The target is a DUF503 domain-containing protein from the Terrabacteria group, possibly a single domain of it. Its site spans a helix face and neighbouring strands, mixing acidic and hydrophobic side chains.

Target sequence: MAAVIAACRLVLHLPESQSLKDKRQVLRSLQSRLTDAYSVSVAETGSQDKWQSAELLVAYASSDSRHADEVLAKVIAFVESYHLPVELLDAETELIHAF

The starting binder is a nanobody: QVQLQESGGGLVQAGGSLRLSCAASEHILLPPAVGWFRQAPGKEREFVAAIRWIGSKTYYADSVKGRFTISRDNAKRTQYLQMSSLKPEDTAVYYCAAARRASVPFTEENFDYWGQGTQVTVSS

Predicted structure:
């Protein structure tokens, strides 16, 4: 019972972004902050052609589902408090028991 | 398997107060949307209250607004329904519910996890 992946899909609004370049700069900063602070894997997985919308997949591999849950809760709280330049509109979570 | 566990139900006189609790099993991630539904004898299960993780926004059925307060304590993986000014028509089995997606509509089919229910009886 010792292998889990905690995942969440974050739906983001970037109200001050005025180009795909603006969006990419904001998202790279956010992804770097999440990776550095929480050791998560982050990828943009939707709305790639939109200036002010993004979808991020965040994943955390763990041998402890409680710990993985705590990591993801911290990620979501951090993104919610990030407010500018990013607004968190939705989150969907999933715990995957691997193997 | 029970993924949500309610507690705090019981018998209370009209005008009284009661606090329901719902604990999430460690076998699920902390749900981004949680809520309460109730079912009186002979009636359909109806929405009572919900809280979405994002924005800490609370929602209430019109019949309970101003009397019920929903809250959550993520560290304890627990949500609460504080019920005040209780009326006999609040008598029902109360079900804790949770959804993996924060933005779900508050209808029965959009919640992924359910408790077994706890009886609340309000005597006149």
């Amino acid at each position: 019972m010792a292998a889990v992946i905690a995942a969440c899909r974050l739906v983001l609004h970037l109200p001050e972004s005025q180009s795909l370049k603006d969006k990419r700069q904001v998202l790279r900063s956010l992804q770097s902050r999440l990776t550095d602070a929480y050791s998560v894997s982050v990828a943009e997985t939707g709305s790639q052609d939109k200036w002010q919308s993004a979808e991020l997949l965040v994943a955390y591999a763990s041998s402890d589902s409680r710990h993985a849950d705590e990591v993801l809760a911290k990620v979501i709280a951090f993104v919610e408090s990030y407010h500018l330049p990013v607004e968190l509109l939705d989150a969907e979570t999933e715990l995957i028991h691997a193997f | 398997q029970v993924q949500l566990q309610e507690s705090g139900g019981g018998l209370v006189q009209a005008g009284g107060s009661l606090r329901l609790s719902c604990a999430a099993s460690e076998h699920i991630l902390l749900p981004p949307a949680v809520g309460w539904f109730r079912q009186a004898p002979g009636k359909e299960r109806e929405f009572v209250a919900a809280i979405r993780w994002i924005g800490s926004k609370t929602y209430y059925a019109d019949s309970v607004k101003g009397r019920f307060t929903i809250s959550r304590d993520n560290a304890k993986r627990t949500q609460y329904l504080q019920m005040s000014s209780l009326k006999p028509e609040d008598t029902a089995v109360y079900y804790c519910a949770a959804a993996r997606r924060a933005s779900v509509p508050f209808t029965e089919e959009n919640f992924d996890y359910w408790g077994q229910g706890t009886q609340v009886t309000v005597s006149s």

Numbering runs sequentially along each chain, rather than by an antibody scheme. None of these binders has been made or tested; structures and outcomes alike are computed. Each round alters the running best, which begins as the starting nanobody.

## Round 1

Is lysine in place of the binder's Arg101 likely to gain or lose affinity for the target?

Prediction: Likely to lose affinity. In CDR3, Arg101 forms a salt bridge with target Asp90 and packs against Glu92, though it also lies near the target's like-charged Arg9. The lysine variant cannot be placed with confidence. Since lysine keeps the charge, arginine's reach or broad hydrogen-bonding tip may be what matters.

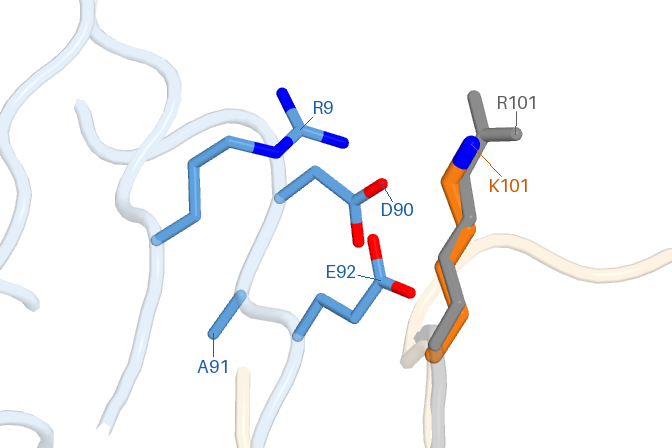
Lysine in place of Arg101 near target Asp90 and Glu92, with the old side chain gray, the new one orange and target residues blue. Throughout, dashed lines are the polar contacts of just the one model drawn; only those that persist from model to model count as bonds in the text.

## Round 2

With valine in place of Leu29 and isoleucine in place of Leu30, is the binder stronger or weaker than the running best?

Prediction: Weaker. In CDR1, Leu29 rests against target Ala6, Asp69, Thr93, Glu94 and Leu95, while Leu30 packs on Asp69 and hydrogen-bonds to it through the backbone. The variant's position is uncertain. Both replacements branch close to the backbone and may fit poorly, but their effects cannot be separated here.

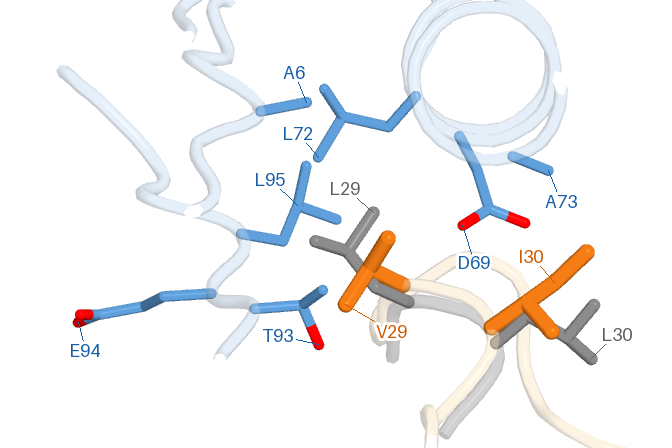
Valine in place of Leu29 and isoleucine in place of Leu30, near target Asp69, Thr93 and Leu95.

## Round 3

Would a binder with tyrosine in place of Trp53 and histidine in place of Gly55 outcompete the running best?

Prediction: No, plausibly it would lose. In CDR2, Trp53 lies against the target's helical Ala73 and Ile76, and the backbone of Gly55 hydrogen-bonds to target Glu80. No reliable binding arrangement emerges for the variant, so the contacts do not reveal which swap is responsible.

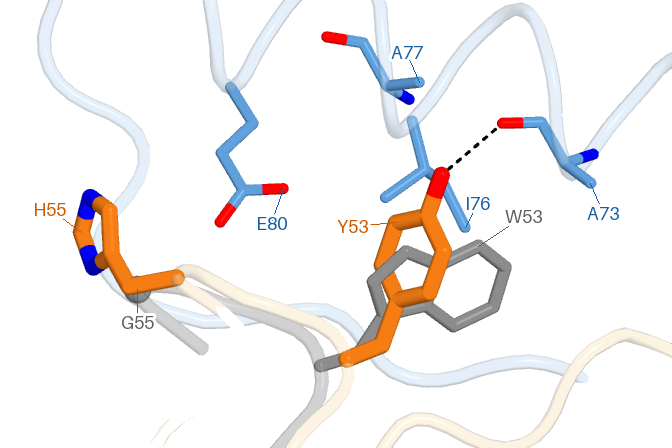
Tyrosine in place of Trp53 and histidine in place of Gly55, near target Ile76 and Glu80.

## Round 4

What's the likely effect of histidine in place of the binder's Arg100?

Prediction: Likely a loss in binding. This CDR3 arginine forms a salt bridge with target Glu92 and a backbone-to-backbone hydrogen bond with Thr93. The variant does not dock convincingly. Histidine is shorter and mostly uncharged at neutral pH, so it probably cannot sustain the bridge.

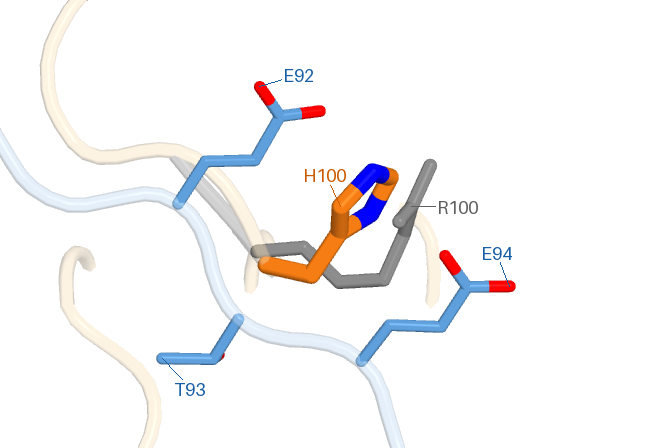
Histidine in place of Arg100, near target Glu92, Thr93 and Glu94.

## Round 5

Assess whether threonine in place of the binder's Ala102 is likely to raise or lower affinity.

Prediction: Likely to lower it. The backbone of Ala102, in CDR3, hydrogen-bonds to target Asp90 and to the backbone of Ala91. The variant has no dependable placement. Such bonds require a close approach, which a larger side chain may hinder.

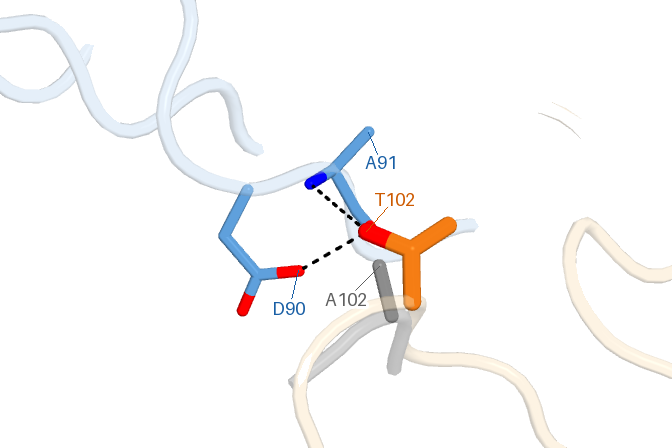
Threonine in place of Ala102, near target Asp90 and Ala91.

## Round 6

Does glutamine in place of Pro32 make the binder stronger or weaker than the running best?

Prediction: Much stronger. Pro32, in CDR1, only grazes target Ala91 and Thr93, whereas glutamine packs against both. Elsewhere, the binder's Arg100 gains packing on Thr93, and its Trp53 loses contact with target Ala73. The longer, more flexible residue plausibly fills space beside the strand that proline leaves open. Gln32 is carried forward in the new running best.

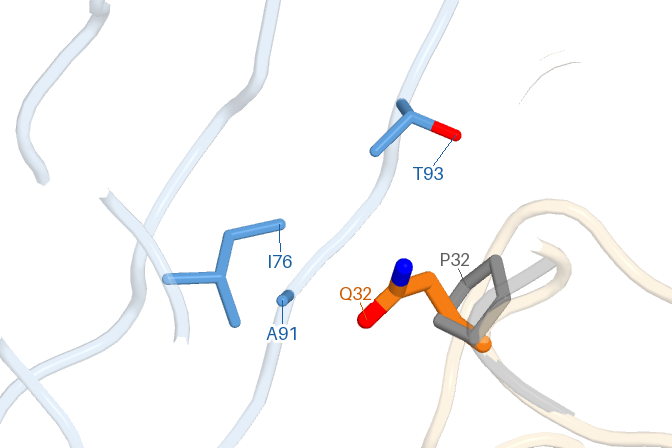
Glutamine in place of Pro32, near target Ile76, Ala91 and Thr93.

## Round 7

Would a binder with glycine in place of Ile28 outcompete the running best?

Prediction: No, plausibly it would lose by a wide margin. Ile28, in CDR1, merely brushes target Asp69, yet the glycine variant cannot be located reliably on the target. That light contact does not explain the result. Glycine may loosen the loop that presents the binder's Leu29 and Leu30.

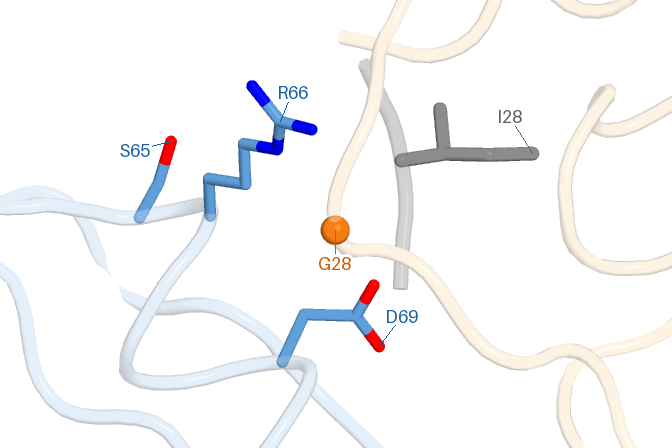
Glycine in place of Ile28, laid onto the earlier design's pose near target Ser65, Arg66 and Asp69.

## Round 8

What's the likely effect of valine in place of the binder's Leu29, this time alone?

Prediction: Likely a large loss in binding. Leu29 sits between the target's helical Asp69 and its strand residues Thr93, Glu94 and Leu95. With valine, the modelled complex becomes doubtful. Valine is also hydrophobic but one carbon shorter, suggesting that this spot needs leucine's reach and shape.

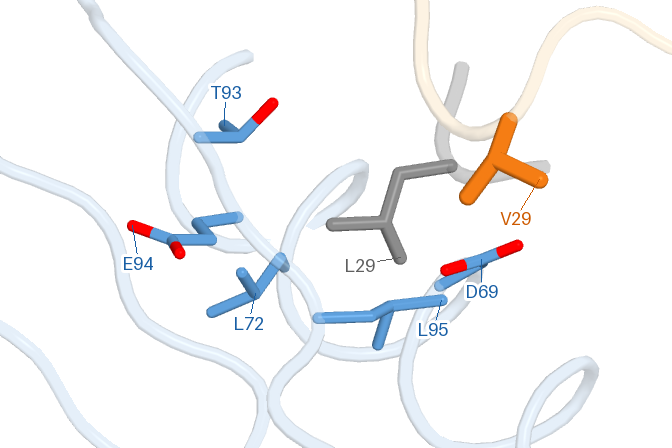
Valine in place of Leu29, near target Asp69, Thr93, Glu94 and Leu95.

## Round 9

Is a binder with serine in place of His27 and leucine in place of Arg100 likely to gain or lose affinity?

Prediction: Likely to lose a great deal. His27, in CDR1, packs on target Arg66 and Asp69 and hydrogen-bonds to the latter. The variant's orientation is unresolved. Serine offers less packing surface, and leucine cannot replace Arg100's salt bridge to target Glu92; either could contribute.

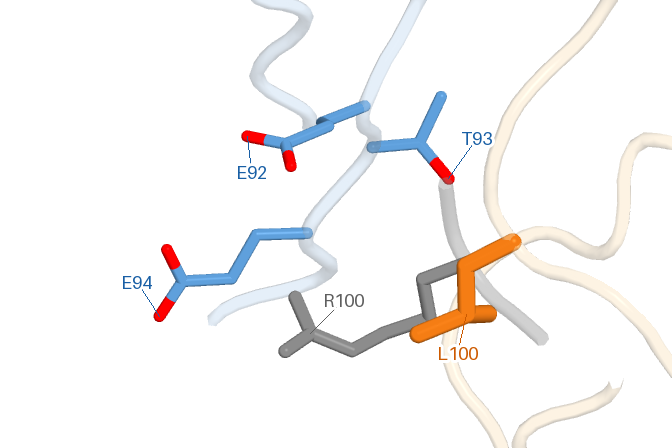
Leucine in place of Arg100, near target Glu92, Thr93 and Glu94.

## Round 10

With tryptophan in place of Arg100 and glycine in place of Arg101, is the binder stronger or weaker than the running best?

Prediction: Much weaker. The two arginines pair with target Glu92 and Asp90, respectively, and the variant finds no convincing fit. Removing both positive charges facing this acidic strand is a plausible cause, although added bulk and loop flexibility may also matter.

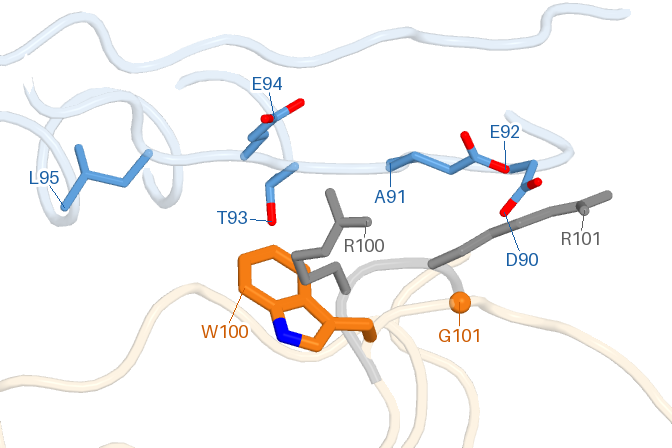
Tryptophan in place of Arg100 and glycine in place of Arg101, near target Asp90, Glu92 and Glu94.

## Round 11

Would a binder with aspartate in place of His27 and tyrosine in place of Ala102 outcompete the running best?

Prediction: No, plausibly it would fall far behind. His27 hydrogen-bonds to target Asp69, and Ala102 holds target Asp90 and Ala91 through its backbone. Where the variant sits is unclear. Aspartate could repel Asp69, and tyrosine could crowd the strand, but neither swap is isolated.

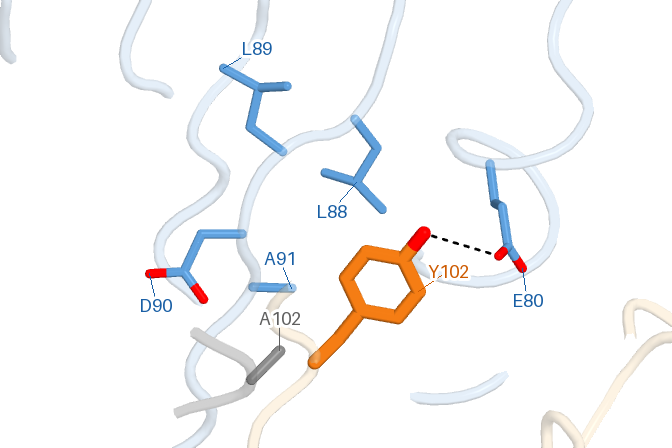
Tyrosine in place of Ala102, near target Leu88, Asp90 and Ala91.

## Round 12

What's the likely effect of threonine in place of the binder's Ile54?

Prediction: Likely a steep loss in binding. Ile54, in CDR2, packs against target Leu88 and Asp90. The variant yields no trustworthy complex. Threonine keeps the branching but is smaller and polar, so it probably makes a poorer partner for the hydrophobic Leu88.

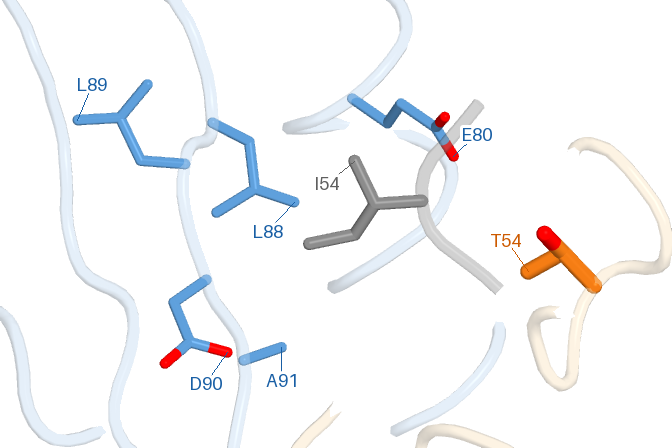
Threonine in place of Ile54, laid onto the earlier design's pose near target Leu88 and Asp90.

## Round 13

Assess whether histidine in place of the binder's Arg101, with glycine in place of its Ser103, is likely to raise or lower affinity.

Prediction: Likely to lower it sharply. Arg101 forms a salt bridge with target Asp90. Ser103, also in CDR3, packs on that aspartate, hydrogen-bonds to it through both side chain and backbone, and bonds to the backbone of target Leu89. The variant's placement is uncertain. Losing the charge and hydroxyl together may undo this network, though their shares are unknown.

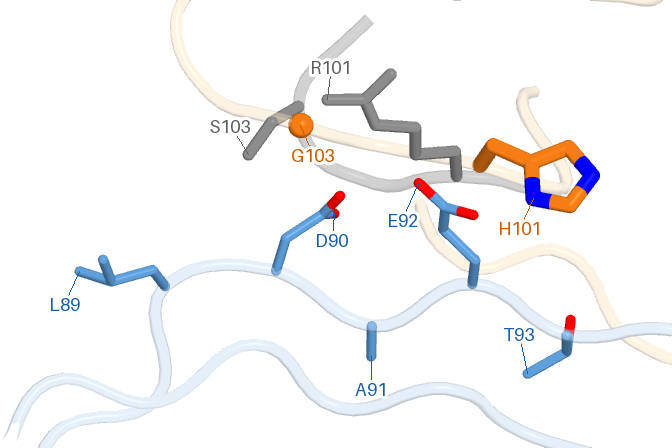
Histidine in place of Arg101 and glycine in place of Ser103, near target Leu89, Asp90 and Glu92.

## Round 14

With serine in place of Trp53 and lysine in place of Gly55, is the binder stronger or weaker than the running best?

Prediction: Much stronger. By now Trp53 only skims target Ile76 and Glu80, and serine retains just a light touch on Glu80. Lys55 keeps glycine's backbone hydrogen bond to Glu80, with no salt bridge appearing, so the contacts do not explain the gain. Shedding an underused ring or adding positive charge near an acidic surface might help, but neither swap can be credited alone. Both are carried forward in the new running best.

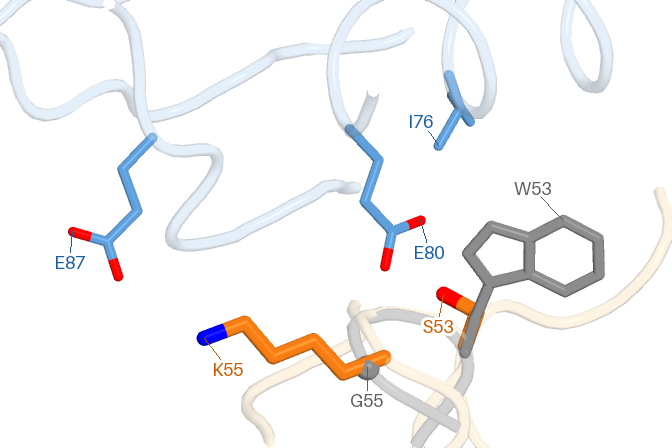
Serine in place of Trp53 and lysine in place of Gly55, near target Ile76, Glu80 and Glu87.

## Round 15

Would a binder with asparagine in place of Leu29 and threonine in place of Ser53 outcompete the running best?

Prediction: No, plausibly it would lose heavily. Leu29 still packs against target Asp69, Thr93, Glu94 and Leu95, while Ser53 scarcely meets target Glu80. The variant cannot be positioned reliably. Given round 8, replacing the hydrophobic leucine is the likelier cause, but threonine may contribute.

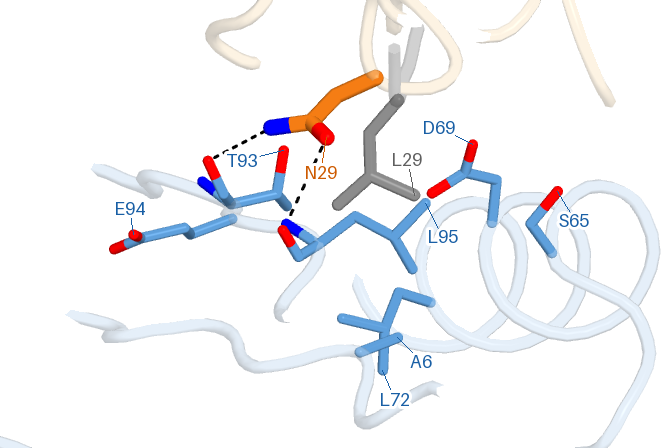
Asparagine in place of Leu29, near target Asp69, Thr93 and Leu95.

## Round 16

What's the likely effect of lysine in place of the binder's Leu30, together with threonine in place of its Arg100?

Prediction: Likely a large loss in binding. Leu30's backbone hydrogen-bonds to target Asp69. Arg100 now forms salt bridges with both target Glu92 and Glu94, besides packing on Thr93 and bonding to its backbone. No well-defined complex emerges. Short, neutral threonine cannot make those bridges, which may explain the loss, though lysine's part is unknown.

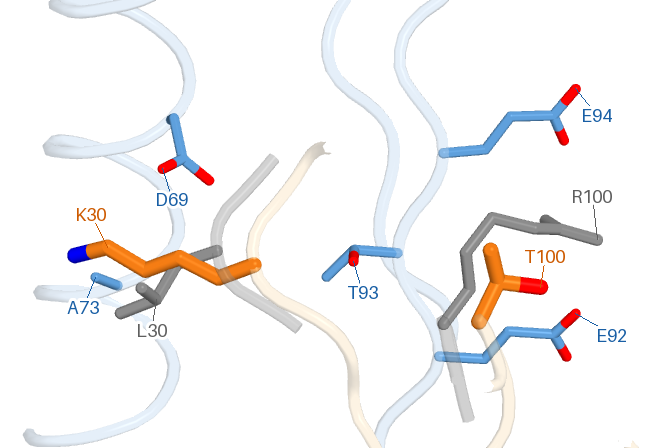
Lysine in place of Leu30 and threonine in place of Arg100, near target Asp69, Glu92 and Glu94.

## What the predictions favor

The best design overall comes from round 14, with glutamine in place of Pro32, serine in place of Trp53 and lysine in place of Gly55. It is predicted to bind far better than the starting nanobody, and its interface is modelled with confidence.

Final sequence: QVQLQESGGGLVQAGGSLRLSCAASEHILLPQAVGWFRQAPGKEREFVAAIRSIKSKTYYADSVKGRFTISRDNAKRTQYLQMSSLKPEDTAVYYCAAARRASVPFTEENFDYWGQGTQVTVSS

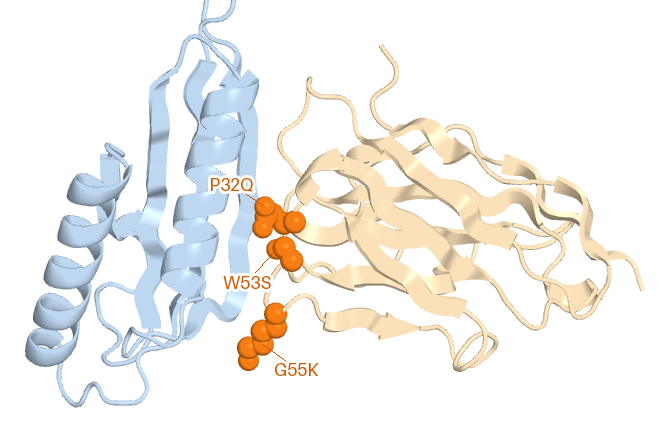
The whole final complex, with the target pale blue, the binder pale orange and side chains that differ from the start shown as orange spheres.

Along the target's acidic strand, the predictions favor arginine at binder positions 100 and 101, pairing with target Asp90, Glu92 and Glu94. Next to these, they favor a small Ala102 that allows backbone bonding, and they retain Ser103 with its hydrogen bonds to target Leu89 and Asp90.

For packing, they favor the binder's Leu29 between helix and strand, its Gln32 against target Ala91 and Thr93, and its hydrophobic Ile54 against target Leu88. On the helix, target Asp69 takes a backbone hydrogen bond from binder Leu30 and a salt bridge from framework Arg77, which is never varied. Near target Glu80, binder Ser53 and Lys55 are favored as a pair.

The swaps to avoid, by these predictions, are those that replace either CDR3 arginine (even with lysine at 101), enlarge Ala102, shorten Leu29, make Ile54 smaller and polar, or reduce Ile28 to glycine.